Side-chain edits in a minibinder against a bacterial DUF3768 domain-containing protein

The surface that the binder came to cover on its target, a bacterial DUF3768 domain-containing protein, combined helices, short stretches of strand and several loops. It presented a mixture of aromatic, aliphatic, polar and charged side chains. All structures and binding effects described here were computed, and none was measured.

Target sequence: MTNERTNPADKTSIIAALNDAVRHNIHKAQGYNQIVITPGISAMIGDATQWTAYRRQRALLRLVMEYDEFSEGNDPHGERDFGSFEWEGTRCYWKIDYYDPKLEWGSNDPADPAQTARVLTILRADEY

Starting sequence of the 64-residue helical binder: MKERVDEIFREARELRDEAIRLREEIERYSDDEELRDWAFAAQDLIMYILNALFAIKEALRRRR

Co-folded model of the target and the binder:
């Protein structure tokens, strides 16, 4: 019998709070965590050396930061680790995956930030 | 080759976090819109480097 005294509801609440923190703090120091933009999103943002691309990326990241459309239907496990949104006429997703700090394996305990690198990926729906 | 990619990735993460701290300091001491835009541009360029390195790391993981 494990004696961790942590039940599934407590772990889920901790995990959701850590996921919220990564997403709400995209512009803060990330430690092990990482924000990833897929090739499809990068193409929509455009040439990184142009000011228009910088401003488009800021707008995109703000949509992800401000996302709050969680429901039992789309977040059934309550981890707040996935969202679907529209950006510039295109259906996009964001998702969080839990890795070990070296990004080689899955995290041994997603509720422990010292053992977890959260990788938040922004992607087009057709890249999923 | 994985070790070299991992080392470059680690260094880029550190640079990203340093660039973020610099941008936070600029925002604290200045309302100069152009200076703030340059600071965010630096963060964004490092993000593109990390995205490319992450893609390389993922491709190496799929090789079996």
């Amino acid at each position: 019998m494990t004696n961790e005294r942590t039940n599934p509801a407590d772990k889920t609440s901790i995990i959701a709070a850590l996921n919220d923190a990564v997403r709400h703090n995209i512009h803060k120091a990330q430690g092990y965590n990482q924000i990833v933009i897929t090739p499809g999103i990068s193409a929509m943002i455009g040439d990184a050396t142009q000011w228009t691309a910088y401003r488009r990326q800021r707008a995109l990241l703000r949509l992800v930061m401000e996302y709050d459309e969680f429901s039992e239907g789309n977040d059934p496990h309550g981890e707040r680790d996935f969202g679907s949104f529209e950006w510039e006429g295109t259906r996009c997703y964001w998702k969080i995956d839990y890795y070990d700090p070296k990004l080689e394996w899955g995290s041994n305990d997603p509720a422990d930030p010292a053992q977890t690198a959260r990788v938040l990926t922004i992607l087009r729906a057709d890249e999923y | 080759m994985k070790e070299r990619v991992d080392e470059i990735f680690r260094e880029a993460r550190e640079l990203r976090d340093e660039a973020i701290r610099l941008r936070e300091e600029i925002e604290r001491y200045s309302d100069d819109e152009e200076l703030r835009d340059w600071a965010f541009a630096a963060q964004d360029l490092i993000m593109y480097i990390l995205n490319a390195l992450f893609a390389i790391k993922e491709a190496l993981r799929r090789r079996r």

Each design was made from the parent sequence, meaning the best one up to that point, and its edits were carried forward only where stated. The starting binder could not be placed on the target with confidence.

Design 1 made the edit F54Y in the binder's second helix, and predicted binding was essentially unchanged. The edit added a hydroxyl to an aromatic ring, but neither version had a reliable placement from which to read contacts.

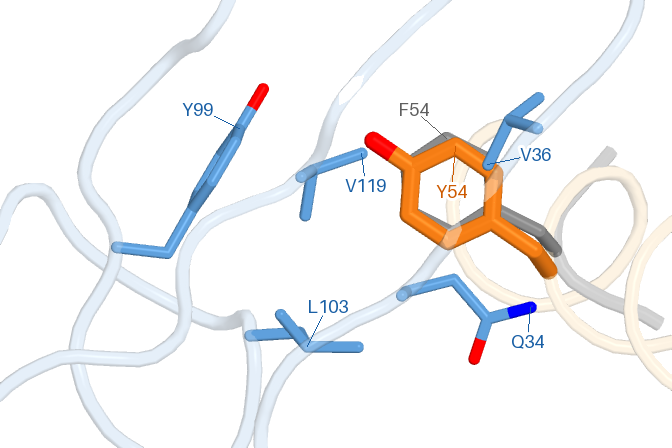
F54Y, with the old side chain in gray, the new one in orange and target residues, including Val36, Tyr99 and Leu103, in blue. Each close-up shows one of several predicted models, with close polar atoms joined by dashes; the text counts only contacts that most of the models share.

Design 2, with D17L in the first helix, scored below the parent sequence. A carboxylate gave way to a hydrophobic side chain. The binding mode remained uncertain, so no contact could account for the decline.

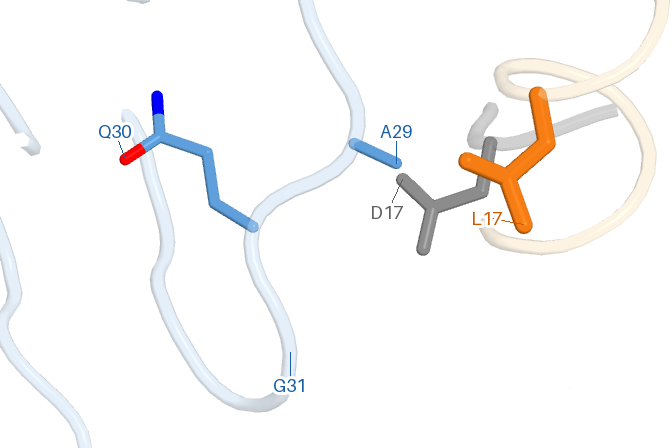
D17L beside target Ala29, Gln30 and Gly31.

Design 3 introduced A41W in the second helix and was expected to be a stronger binder. The complex now had a well-defined arrangement, in which the tryptophan lay against target Thr49, Gln50, Trp51 and Tyr54 and hydrogen-bonded to the backbone of target Ala48. An indole offers a broad face and an NH donor, both absent from alanine, and these probably anchored the helix. The edit was kept.

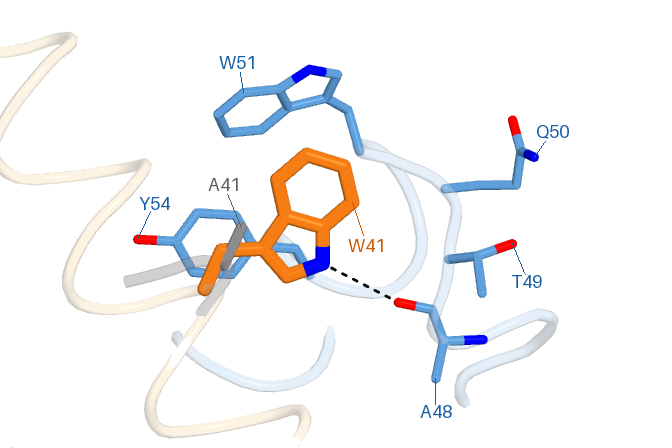
A41W with target Ala48, Thr49, Gln50, Trp51 and Tyr54.

In design 4, Y48R in the second helix gave higher predicted affinity. The tyrosine had touched target Ala48 and hydrogen-bonded to target Gln57. Arginine bonded to both Gln57 and Ser42 of the target and rested against its Ile37. Binder Asp44 lost a hydrogen bond to target Gln57, while binder Asn51 gained bonds to the target backbone at Ile35 and Ile37. The flexible donor may have let the helix settle along that strand. The edit was carried forward.

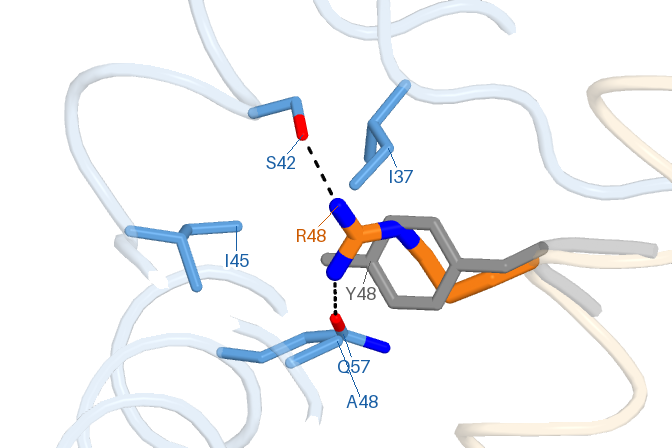
Y48R among target Ile37, Ser42, Ala48 and Gln57.

Design 5 carried D44W, also in the second helix, and its predicted binding was weaker. The aspartate had formed a salt bridge with target Arg58. Tryptophan instead reached target Ile26, His27, Ile35 and Leu61, with a hydrogen bond to His27, while binder Phe40 lost contact with target Arg58. Despite its wider reach, the bulky indole may have disturbed the neighbouring packing.

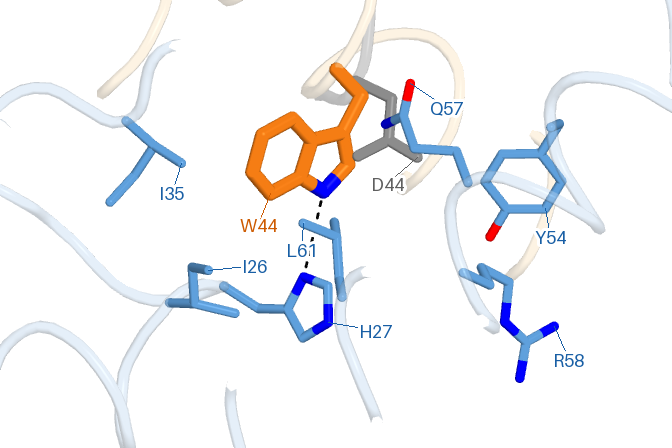
D44W with target Ile26, His27, Ile35, Gln57, Arg58 and Leu61.

The second-helix edit D37I, in design 6, was predicted to be damaging. Isoleucine still lay against target Trp51 and Tyr54 but could not reproduce the aspartate's hydrogen bond to that tyrosine. Binder Trp41 also lost its packing against target Thr49, Gln50 and Trp51, suggesting that a branched, nonpolar residue one turn away unsettled it.

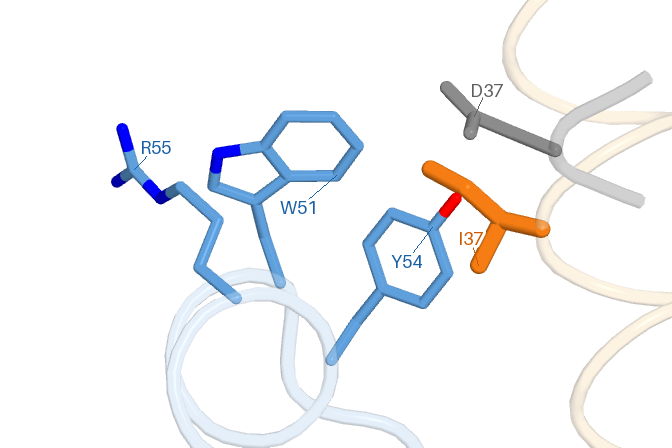
D37I beside target Trp51 and Tyr54.

Design 7 carried D44F and scored above the parent sequence. Phenylalanine nestled among target His27, Tyr54, Gln57, Arg58 and Leu61, and binder Asp37 took over the salt bridge to target Arg58. Binder Asp17 also gained contact with target Gln30. Given the result with tryptophan, this site appeared to suit an aromatic ring of moderate size. The edit joined A41W and Y48R in the parent sequence.

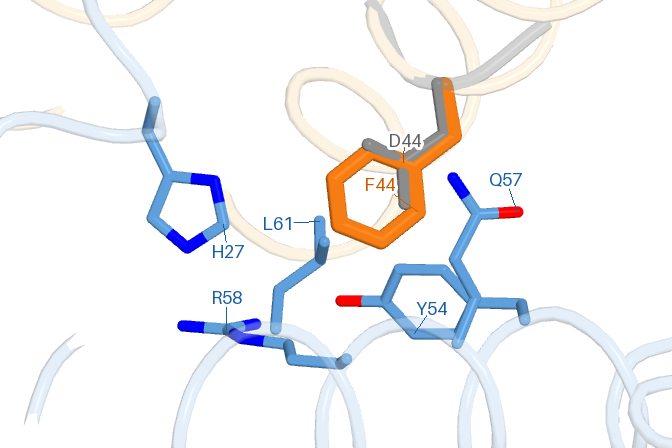
D44F among target His27, Tyr54, Gln57, Arg58 and Leu61.

Design 8 combined R13Q and R16Q in the first helix with W41F and K57V in the second, and predicted affinity was lower. Binder Arg16 had hydrogen-bonded to the target backbone at Ala29, Gly31 and Asn33, whereas glutamine found no lasting partner. Phenylalanine lacked the indole's bond to target Ala48, and valine lost the lysine's contact with target Leu103. Binder position 13 only grazed the target in either form. No single edit could be blamed.

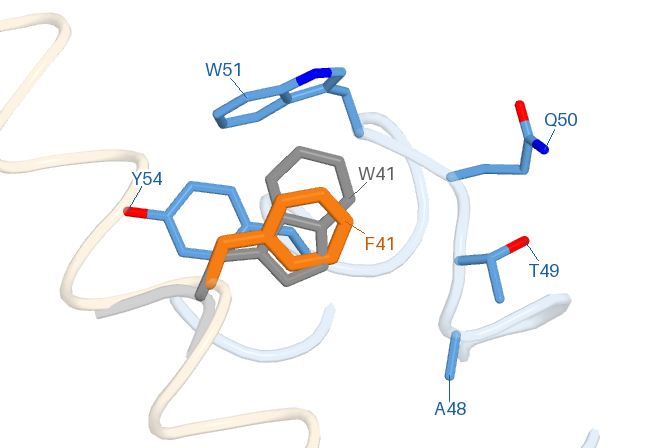
W41F with target Ala48, Thr49, Trp51 and Tyr54.

With D37A, design 9 was expected to be a weaker binder. Alanine still touched target Trp51 and Tyr54, but the hydrogen bond to Tyr54 and the salt bridge to target Arg58 were gone. Since both a small and a larger nonpolar replacement had fared worse, the carboxylate itself probably mattered.

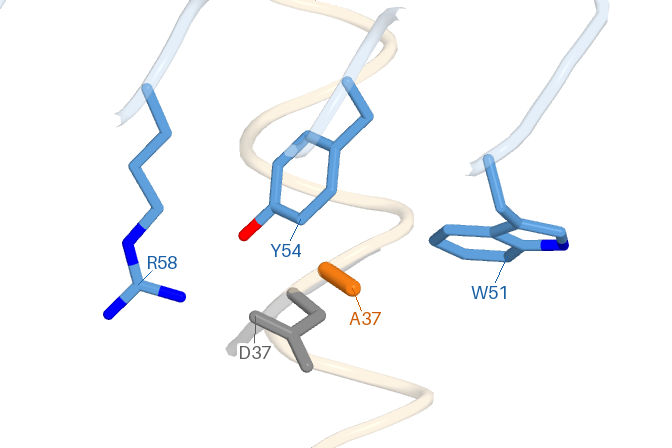
D37A near target Trp51, Tyr54 and Arg58.

Design 10 made the second-helix edit Q43I and scored far below the parent sequence. Glutamine had hydrogen-bonded to the backbone of target His27, while isoleucine made no persistent contact. Binder Arg16 and Asp17 also lost contacts around target Ala29 and Gln30. In this background, the glutamine may have helped hold that loop against both helices.

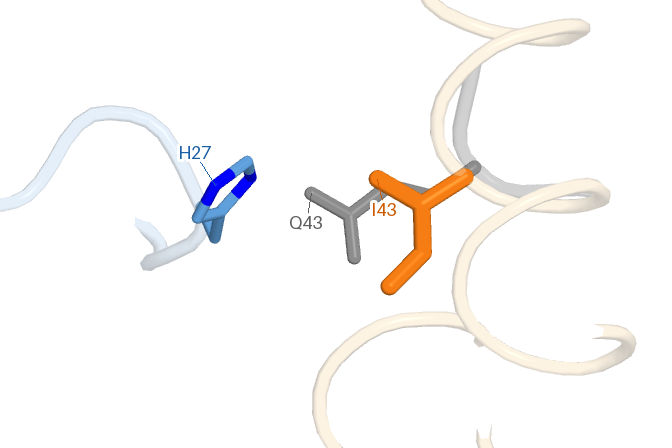
Q43I beside target His27.

F40E, the second-helix edit in design 11, was predicted to be tolerated, with no clear gain or loss. Phenylalanine had leaned on target His27, Tyr54 and Arg58. Glutamate gave up the histidine but added a hydrogen bond to the tyrosine and a salt bridge to the arginine, apparently an even trade. The parent sequence stayed as it was.

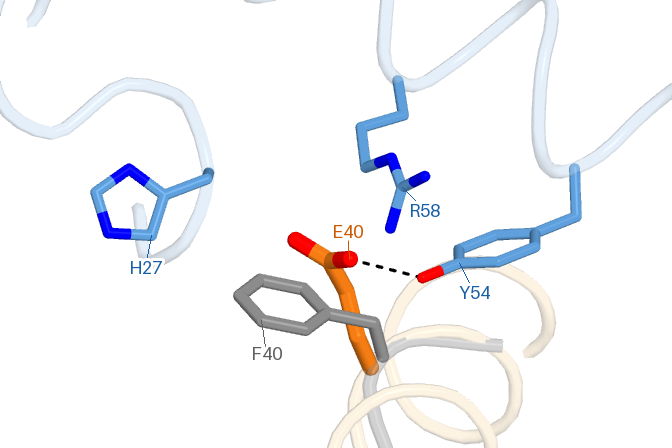
F40E with target His27, Tyr54 and Arg58.

In design 12, F54W lowered predicted affinity. Phenylalanine had rested on target Val36 and Leu103, and tryptophan extended this to target Tyr99 and Val119. However, binder Asn51 lost its hydrogen bond to the backbone of target Ile35, so the larger ring may have nudged the helix away from the strand.

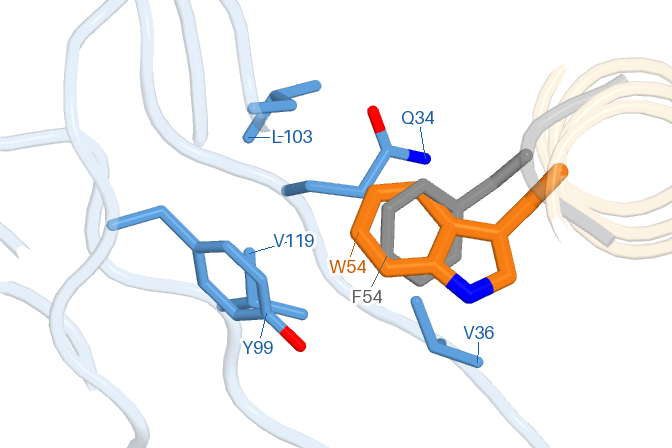
F54W among target Val36, Tyr99, Leu103 and Val119.

Design 13 introduced N51M in the second helix, and predicted binding was much weaker. The asparagine amide had bonded to the target backbone at Ile35 and Ile37, whereas methionine merely touched Ile37. First-helix contacts with target Ala29 and Gln30 also disappeared. Exposed strand backbone generally favors a polar partner, which probably explained some of the cost.

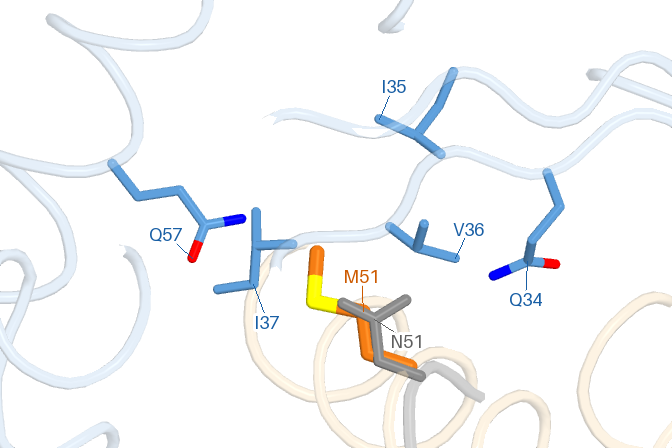
N51M along target Ile35, Val36 and Ile37.

Design 14, with Q43N, was expected to be a far weaker binder. Asparagine retained the amide but, being one methylene shorter, apparently could not reach the backbone of target His27. Binder Asp17 and Ile20 also parted from target Gln30, and binder Met47 from target Ile37.

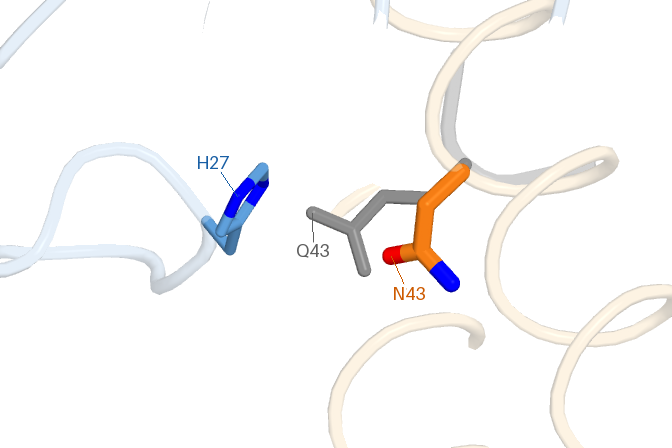
Q43N beside target His27.

Design 15 combined R16E, D37S, F44L and N51Y, and predicted affinity was far lower. The original residues had engaged the target's loop backbone, its helix around Tyr54 and Arg58, and its strand at Ile35 to Ile37. With all of them replaced, the binder could no longer be positioned reliably, and the individual effects could not be separated.

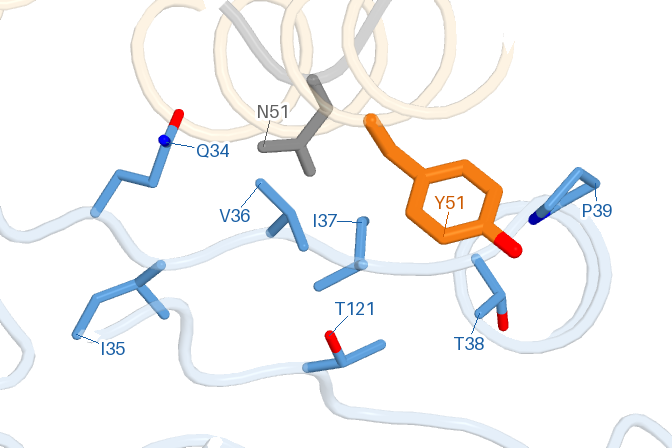
N51Y near target Ile35, Val36, Ile37 and Thr38.

W41S, in design 16, was predicted to be highly damaging. Serine only brushed target Tyr54, giving up the bond to target Ala48 and the packing from Thr49 to Trp51. Some first-helix contacts were lost too. This agreed with design 3 in pointing to the indole as an anchor.

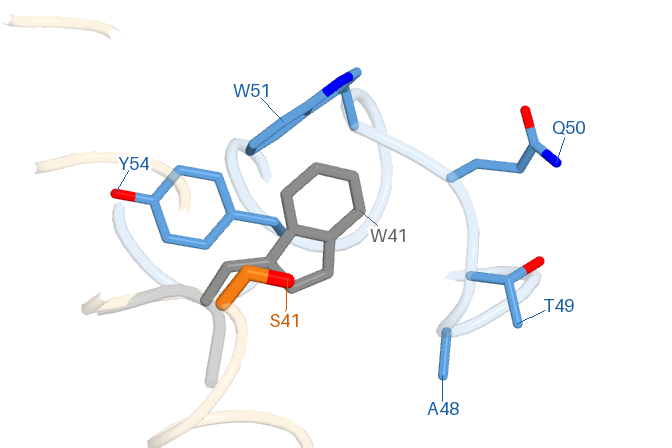
W41S with target Ala48, Thr49, Gln50, Trp51 and Tyr54.

Design 17 combined R23F in the first helix with F40E, Q43I and N51S, and predicted binding was stronger. Binder Arg23 and Gln43 had both bonded to the backbone of target His27. Now Phe23 lay against target Lys28, and Ile43 only skimmed the histidine. Binder Glu40 hydrogen-bonded to target Tyr54, and binder Ser51 preserved the bond to the backbone of target Ile37. Elsewhere, binder Met47 reached target Leu61, binder Arg48 shifted from target Ile37 to Ile45 and the Gly46 backbone, and binder Asp37 lost its bond to target Tyr54.

All four edits were kept, although none could be credited alone. Q43I had scored far lower by itself, so its effect seemingly depended on the accompanying edits or was outweighed by them.

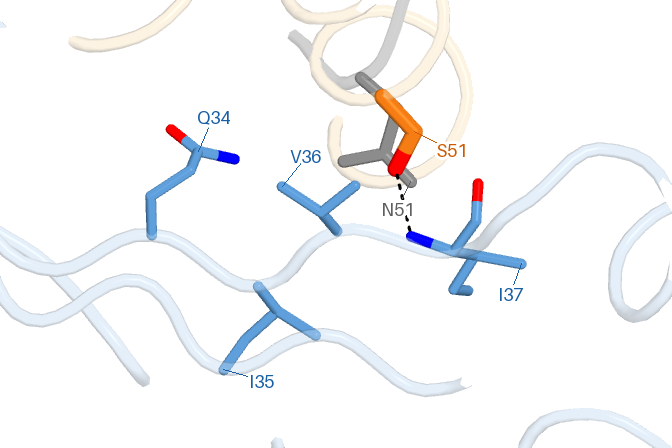
N51S along target Gln34, Ile35, Val36 and Ile37.

Design 18 made the edit E40W and scored below the parent sequence. Tryptophan spread over target His27, Lys28 and Tyr54 but lacked the glutamate's hydrogen bond to the tyrosine, which bonded to binder Asp37 again. The contacts did not clearly explain the decline. Since phenylalanine and glutamate had been comparable here, excess bulk was one possibility.

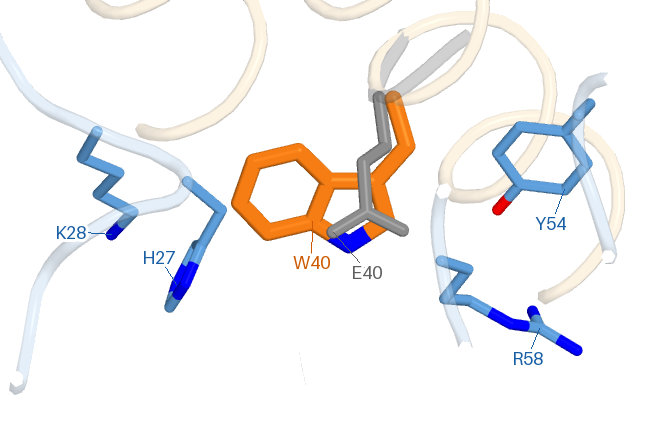
E40W with target His27, Lys28, Tyr54 and Arg58.

Design 17 was the best overall, with predicted binding far stronger than that of the starting sequence and a confidently modelled interface. It carried R23F, F40E, A41W, Q43I, D44F, Y48R and N51S.

Its sequence: MKERVDEIFREARELRDEAIRLFEEIERYSDDEELRDWAEWAIFLIMRILSALFAIKEALRRRR

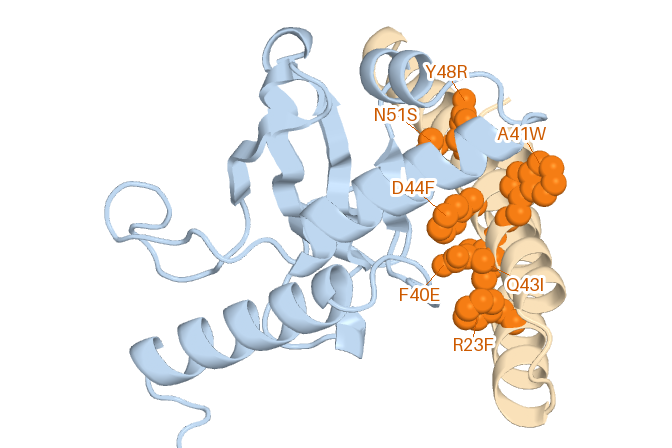
The whole final complex, with the target in pale blue, the binder in pale orange and side chains that differ from the start as orange spheres.

The predictions favored a binder whose second helix carried tryptophan at position 41, against the target's Ala48 to Tyr54 region, phenylalanine at 44, between target His27 and Leu61, and arginine at 48, near target Ser42 and Gln57. They also favored aspartate at binder position 37, beside target Tyr54 and Arg58, and a small hydrogen-bonding residue, asparagine or serine, at 51, facing the target strand. Binder Phe54 covered target Val36 and Leu103, while the first helix, including Arg16, lined the target loop from Lys28 to Asn33. Binder position 40 accepted phenylalanine or glutamate.

The predictions disfavored tryptophan at binder positions 40, 44 and 54, even though it touched more of the target. They likewise disfavored nonpolar residues at 37, serine at 41, methionine at 51, and replacement of binder Gln43 by isoleucine or asparagine without accompanying edits.